# Residue replacements in a nanobody against a bacterial SCP2 domain

The nanobody covers a mixed surface on its target, a bacterial SCP2 domain-containing protein: exposed helical methionines, a loop of small and polar residues, and neighbouring strands bearing glutamate and valine. All structures and binding outcomes here are computed, not measured.

Target: MADTNTYFSTNLPQRFASDASFQSAVQNVYQFEIEGAGTWHIVPGEGVQEGAHSDPECVVSADKETFDAILDDSSLVMMKFMEGKIAASNMGLAMGLTNFLD

Starting binder: EVQLVESGGGLVQAGGSLRLSCAASGFTVSRADTYWYRQAPGKEREWVAAIDIDGLLLYADSVKGRFTISRDNSKNTVYLQMNSLKPEDTAVYYCNVQGISSSGRLAKYWGQGTQVTVSS

The predicted pose of the binder on its target:
Amino acid sequence: MADTNTYFSTNLPQRFASDASFQSAVQNVYQFEIEGAGTWHIVPGEGVQEGAHSDPECVVSADKETFDAILDDSSLVMMKFMEGKIAASNMGLAMGLTNFLD
Amino acid sequence: EVQLVESGGGLVQAGGSLRLSCAASGFTVSRADTYWYRQAPGKEREWVAAIDIDGLLLYADSVKGRFTISRDNSKNTVYLQMNSLKPEDTAVYYCNVQGISSSGRLAKYWGQGTQVTVSS
């Protein structure tokens, strides 16, 4: 079962460390504000950090239940957007979430 | 202070048209994503259309081909042109803007809504 906290604390940092193709695919500063879990941001070339960034390019918010669900099945991302369960400051950049989830 | 004011709703016969406006103040519509939602009595609020910062347009299947979202940056206003209206389009229509606040966090703003009533 996917867990938002484990994803950001362990899985995603490990992927940044071990997957050069993933590192090069992340070209924007993303911030994730997950109600019930926490806030993290991702900086190209630097990786995952806790807390808010001073100048993010795409901010995504969801509750933990929703984010856990898309971690389990990334095909749900568009449906959750259409339902209003995922919000984003930049919809075009937020569609790149599959790069993080796959 | 950010404000969104919807207008253009009203009573219209089926097959008719209305243009909704979402006039913004306190932020720039070209620097945020704008959504139209609607909510009929007894139903959950549902997504209708969106225009993103780069002009990408998305529509719910139920309104494709009938509704058009657009943005006029000179008036700081987003529009929803609704053609071929059906009684099932009857709802309160809400403008929603999603952007980044000065503190770097997601900011969401909602208008008060404008009623659209389509008679058969």

Initially, binder D33, Y35, A50, D52, L56 and L58 surround target M91, while framework W47 rests on target M82. The binder's third variable loop, CDR3, spans the target's strands and A87–S89 loop. Each design is built on the template, meaning the best binder so far.

## 1. A50L+L56I

Binder A50 and L56, in CDR2, both contact target M91. With A50L+L56I, the design is predicted to match the template, which is retained. L50 still meets M91, but I56 only grazes target G92, and binder D52 and L58 lose their packing against M91. The larger L50 may offset those losses.

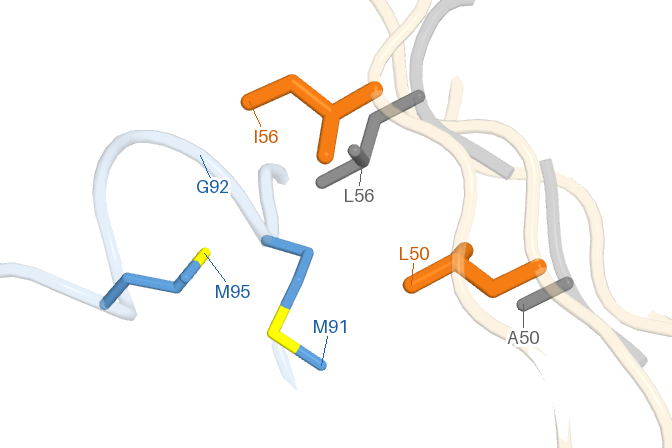
A50L+L56I beside target M91, G92 and M95, with old side chains gray, new ones orange and target residues blue. Each close-up shows one of several predicted models, with close polar atoms joined by dashes; the text counts only contacts that most of the models share.

## 2. L58V+I100N

Binder L58 in CDR2 touches target M91, and I100 in CDR3 lies against target P56, E57, V59 and S89. The computed verdict is strongly destabilizing for binding. V58 keeps its contact, while N100 hydrogen-bonds to S89 and the P56 backbone. These bonds may poorly repay the lost nonpolar packing, although neither replacement is isolated.

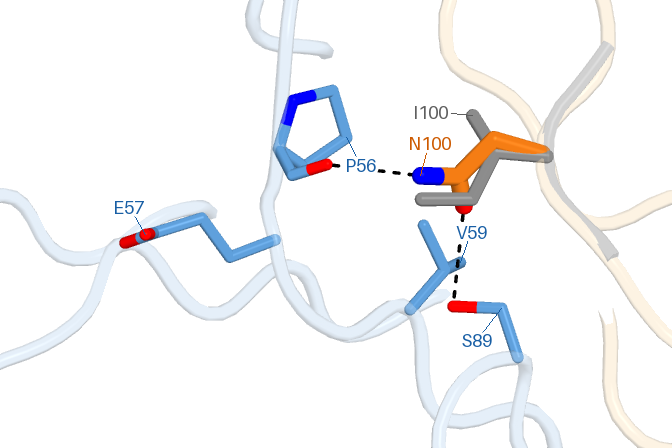
I100N beside target P56, E57, V59 and S89.

## 3. G99F

Binder G99, in CDR3, only brushes target S89. Swapping in G99F is expected to leave an equally good binder, and the template stands. F99 makes the same marginal contact, so the ring apparently adds little to the interface.

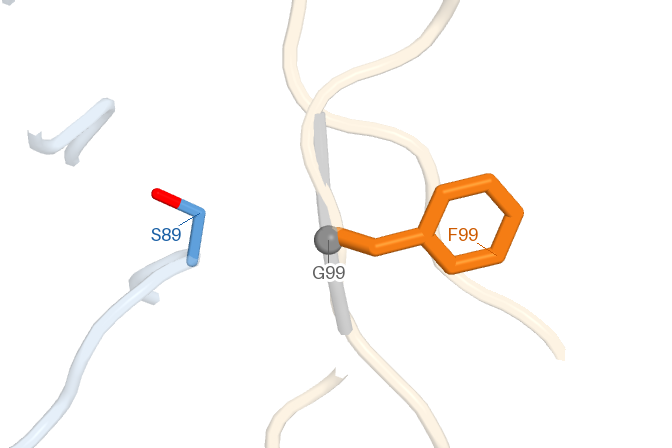
G99F near target S89.

## 4. D33R

Binder D33, in CDR1, sits against target N90 and M91 and hydrogen-bonds to the M91 backbone. D33R is predicted to hurt binding badly. No reliable bound arrangement emerges, plausibly because the long, positive arginine cannot replace a compact hydrogen-bond acceptor.

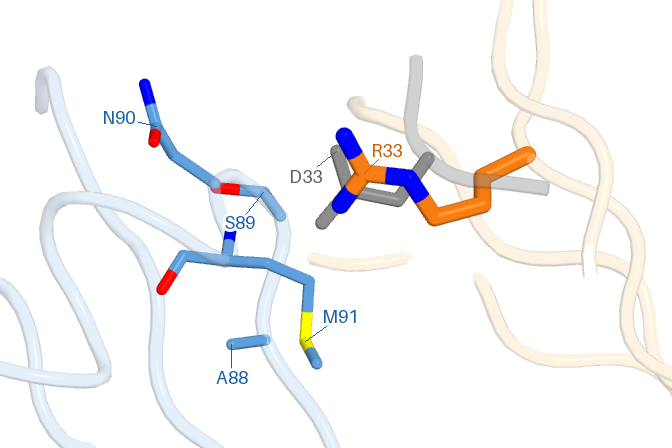
D33R beside target A88, S89, N90 and M91.

## 5. D33S+L106D

Binder D33 engages target N90 and M91, while L106 in CDR3 nestles among target V59, A87, A88 and S89 and bonds through its backbone to target E33. In the D33S+L106D variant, modelled recognition is far poorer. The binder cannot be placed with confidence. Burying a charge at 106 is probably costly, though shortening residue 33 may contribute.

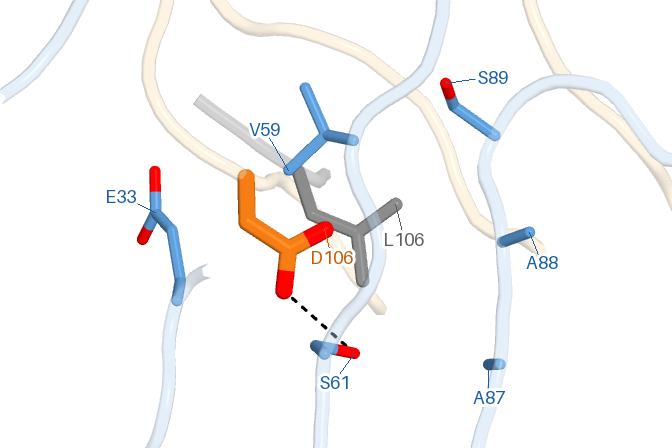
L106D among target E33, V59, S61 and A87–S89.

## 6. R105Y+L106Y

In CDR3, binder R105 forms a salt bridge with target E33, and L106 covers the patch around target V59. Carrying R105Y+L106Y, the design is predicted to bind far more weakly than the template. Its position on the target is uncertain. Loss of the positive charge, crowding at 106, or both could be responsible.

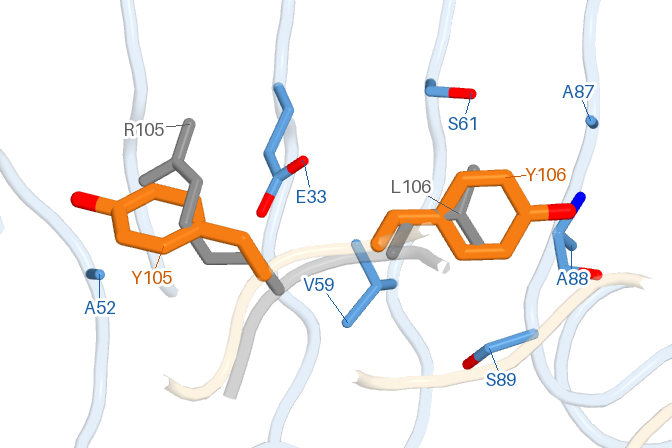
R105Y+L106Y with target E33, A52, V59, S61 and A87–S89.

## 7. Q98N

Binder Q98, in CDR3, touches target A87 and hydrogen-bonds to the target A88 backbone. With Q98N, the design is predicted to outperform the template, and it takes over that role. The shorter amide keeps the A88 bond but gives up A87, and binder D52 loses its bond to the target G92 backbone. These contacts do not explain the gain.

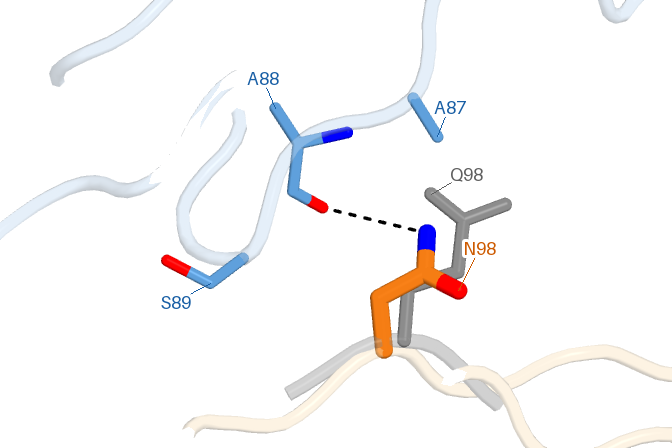
Q98N beside target A87, A88 and S89.

## 8. K108R

Binder K108, in CDR3, skims target S61 and A87. K108R is computed to be neutral for binding and is not kept. Arginine settles against A87 and preserves the charge, but the closer contact seems to count for little.

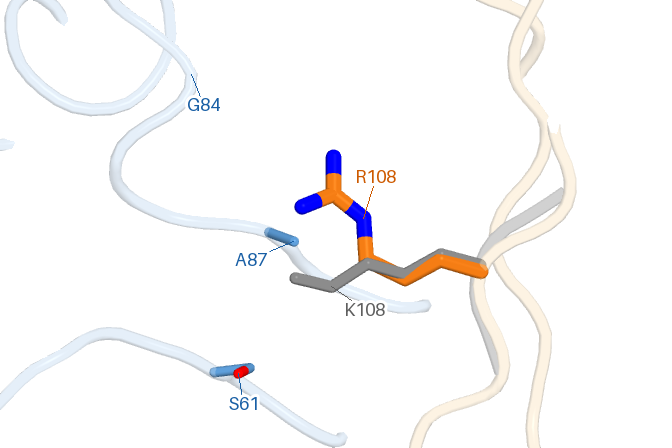
K108R near target S61, G84 and A87.

## 9. Y35F+S103Y

Binder Y35 in CDR1 rests on target M91, while S103 in CDR3 scarcely reaches target H53. Swapping in Y35F+S103Y leaves predicted binding about equal, and the template stays. Both contacts persist, suggesting that the hydroxyl at 35 is dispensable and the ring at 103 finds little to grip.

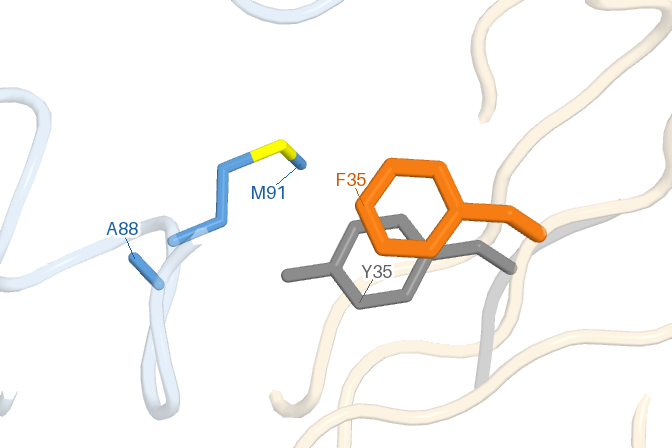
Y35F beside target A88 and M91.

## 10. L58E+L106I

Binder L58 contacts target M91, and L106 covers target V59 and A87–S89. Together, L58E+L106I is expected to harm binding severely. E58 has no consistent partner and I106 only grazes A88 and S89, although binder Y37 gains contact with target G84. Charge likely suits the methionine poorly, and isoleucine's earlier branching may spoil the fit at 106.

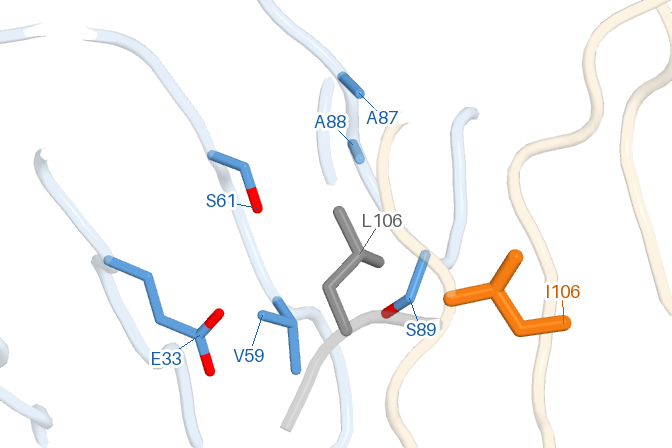
L106I among target E33, V59, S61 and A87–S89.

## 11. G104H

Binder G104, in CDR3, makes a backbone hydrogen bond to target Q31. In the G104H variant, predicted recognition is much poorer. No dependable complex is obtained, so contacts offer no explanation. One possibility is that a rigid ring close to the backbone fits badly here.

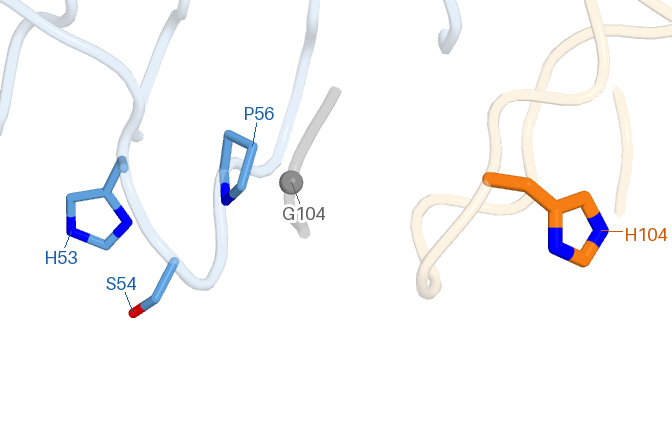
G104H overlaid on the template's pose, near target H53, S54 and P56.

## 12. I53V+G99F

Binder I53, in CDR2, has no stable target contact, and G99 lightly touches target S89. Carrying I53V+G99F, the design is a stronger predicted binder and becomes the template. V53 now meets target N90, while F99 remains marginal. Binder D33 adds contact with S89 and a bond to the N90 backbone, and binder Y37 reaches target G84. Since G99F alone is neutral on the earlier template, valine is the likelier contributor, perhaps by allowing closer seating.

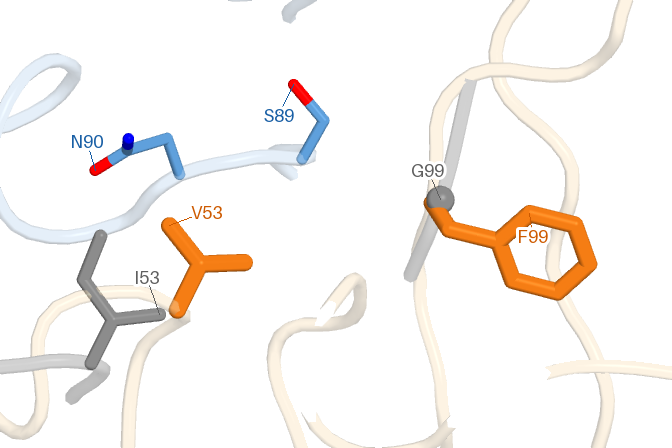
I53V+G99F beside target S89 and N90.

## 13. Y35V+G104R

Binder Y35 lies against target M91, and the G104 backbone bonds to target Q31. With Y35V+G104R, the design is predicted to surpass the template, and both replacements carry forward. R104 keeps the Q31 bond, lies along target S54 and P56, and hydrogen-bonds to the S54 backbone. V35 hardly reaches M91. Binder D54 gains a bond to target N90, while binder Y37 loses its packing against target G84 and binder N98 its bond to target A88. Arginine's flexible reach may supply the benefit, but the two effects are not separated.

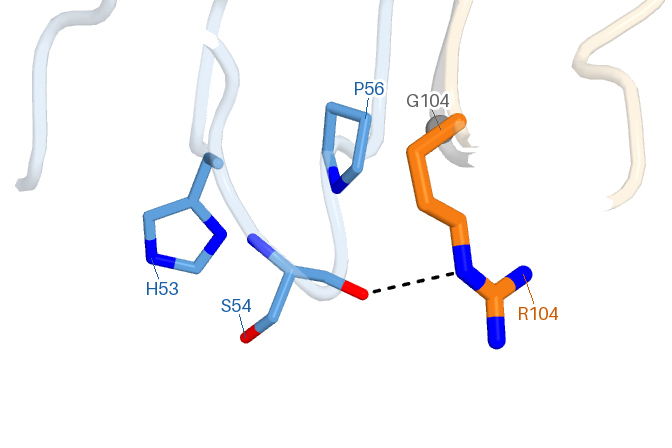
G104R beside target H53, S54 and P56.

## 14. D54E+L106P

Binder D54, in CDR2, hydrogen-bonds to target N90, while L106 bonds to target E33 and contacts target V59, S61 and A87–S89. The modelled effect is a large destabilization of binding. The resulting complex is uncertain. Proline lacks a backbone NH and may break the E33 bond, while the longer E54 could also interfere.

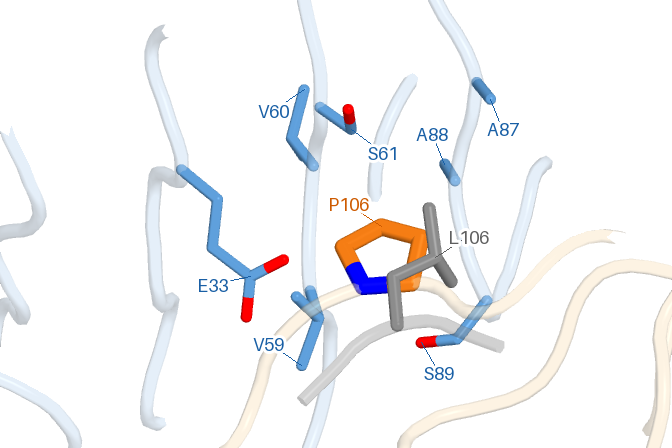
L106P overlaid on the template's pose, with target E33, V59–S61 and A87–S89.

## 15. D52E

In the current template, binder D52 in CDR2 again hydrogen-bonds to the target G92 backbone. Swapping in D52E is predicted to give a weaker binder. E52 trades that bond for contact with target M91, and binder D33 loses its hold on target S89 and N90. Binder Y37, W47 and N98 gain interactions with target G84, M82 and A88, respectively. The extra methylene may shift the binder into a less favorable position.

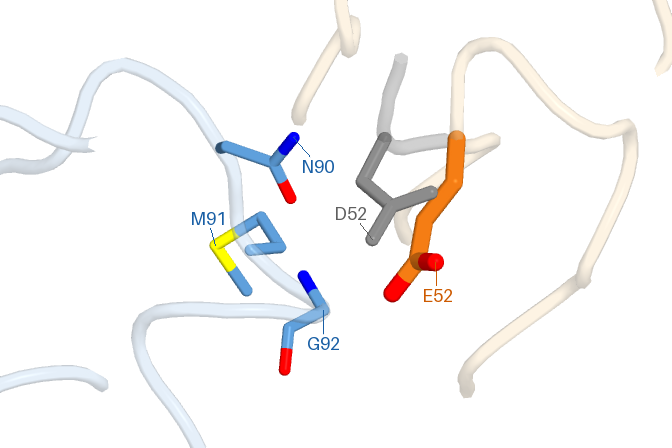
D52E beside target N90, M91 and G92.

## 16. L106F

Binder L106 occupies the patch formed by target V59, S61 and A87–S89. L106F alone is computed to impair binding greatly. No trustworthy placement results. Because phenylalanine is also nonpolar, the site appears to select for size and shape as well.

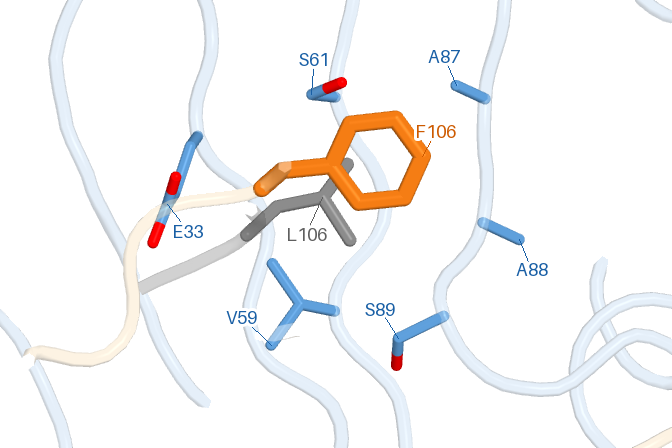
L106F among target E33, V59, S61 and A87–S89.

## 17. A50E+R105W

Binder A50 touches target M91, while R105 pairs with target E33 and hydrogen-bonds to target T39. In the A50E+R105W variant, expected recognition is far worse. The binding geometry is unresolved. Placing charge beside methionine and removing the salt bridge are both plausible causes.

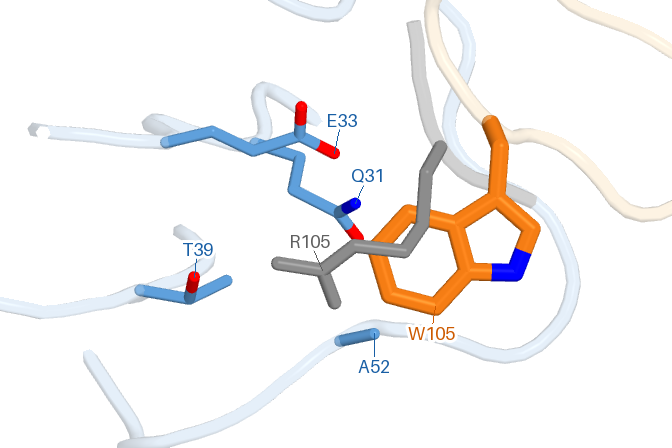
R105W overlaid on the template's pose, with target Q31, E33, T39 and A52.

## 18. L58K+L106K

Binder L58 and L106 make nonpolar contacts at target M91 and around target V59, respectively. Carrying L58K+L106K, the design is predicted to be much weaker than the template. It has no convincing bound position, probably because either lysine brings charge to a surface suited to leucine.

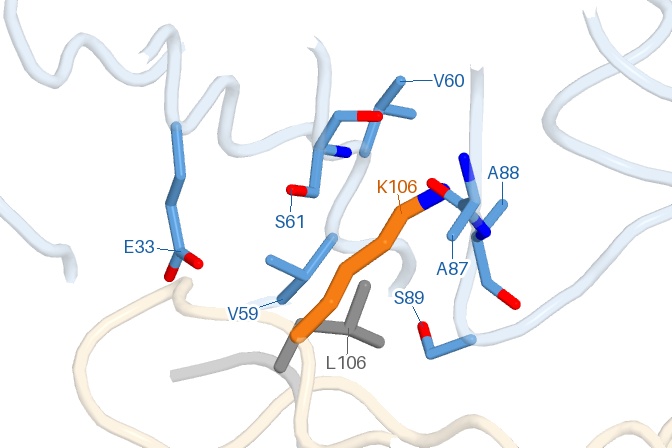
L106K overlaid on the template's pose, with target E33, V59–S61 and A87–S89.

## What the predictions favor

The best binder is design 13, which carries Y35V+I53V+Q98N+G99F+G104R. It is predicted to bind far better than the starting nanobody, with a confidently modelled interface.

Final binder: EVQLVESGGGLVQAGGSLRLSCAASGFTVSRADTVWYRQAPGKEREWVAAIDVDGLLLYADSVKGRFTISRDNSKNTVYLQMNSLKPEDTAVYYCNVNFISSSRRLAKYWGQGTQVTVSS

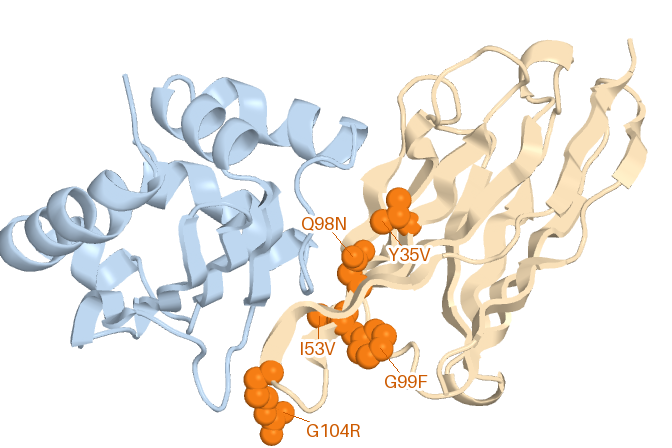
The final complex, with the target pale blue, the binder pale orange and side chains that differ from the start as orange spheres.

On the target's strands and adjoining loops, the predictions favor leucine at binder position 106, nonpolar I100 against target P56 and V59, and positive R105 opposite target E33. Every design replacing one of these fares much worse, although only L106F is tested alone. At binder 104, arginine reaching toward target S54 is accommodated, whereas histidine is not. At 98, asparagine is preferred to glutamine, even though its bond to target A88 is absent from the final model.

Around target N90–G92, the predictions favor short aspartates at binder 33 and 52 that bond to the target backbone, with binder V53 and D54 engaging N90. Nonpolar binder A50 and L58 cover target M91, and binder W47 covers target M82. Binder positions 35, 99, 103 and 108 appear more tolerant.

The changes to avoid are longer side chains at binder 33 or 52, an aromatic ring at 106 and, on the less direct evidence of paired replacements, charged or polar groups at the nonpolar contacts and loss of the salt bridge to target E33.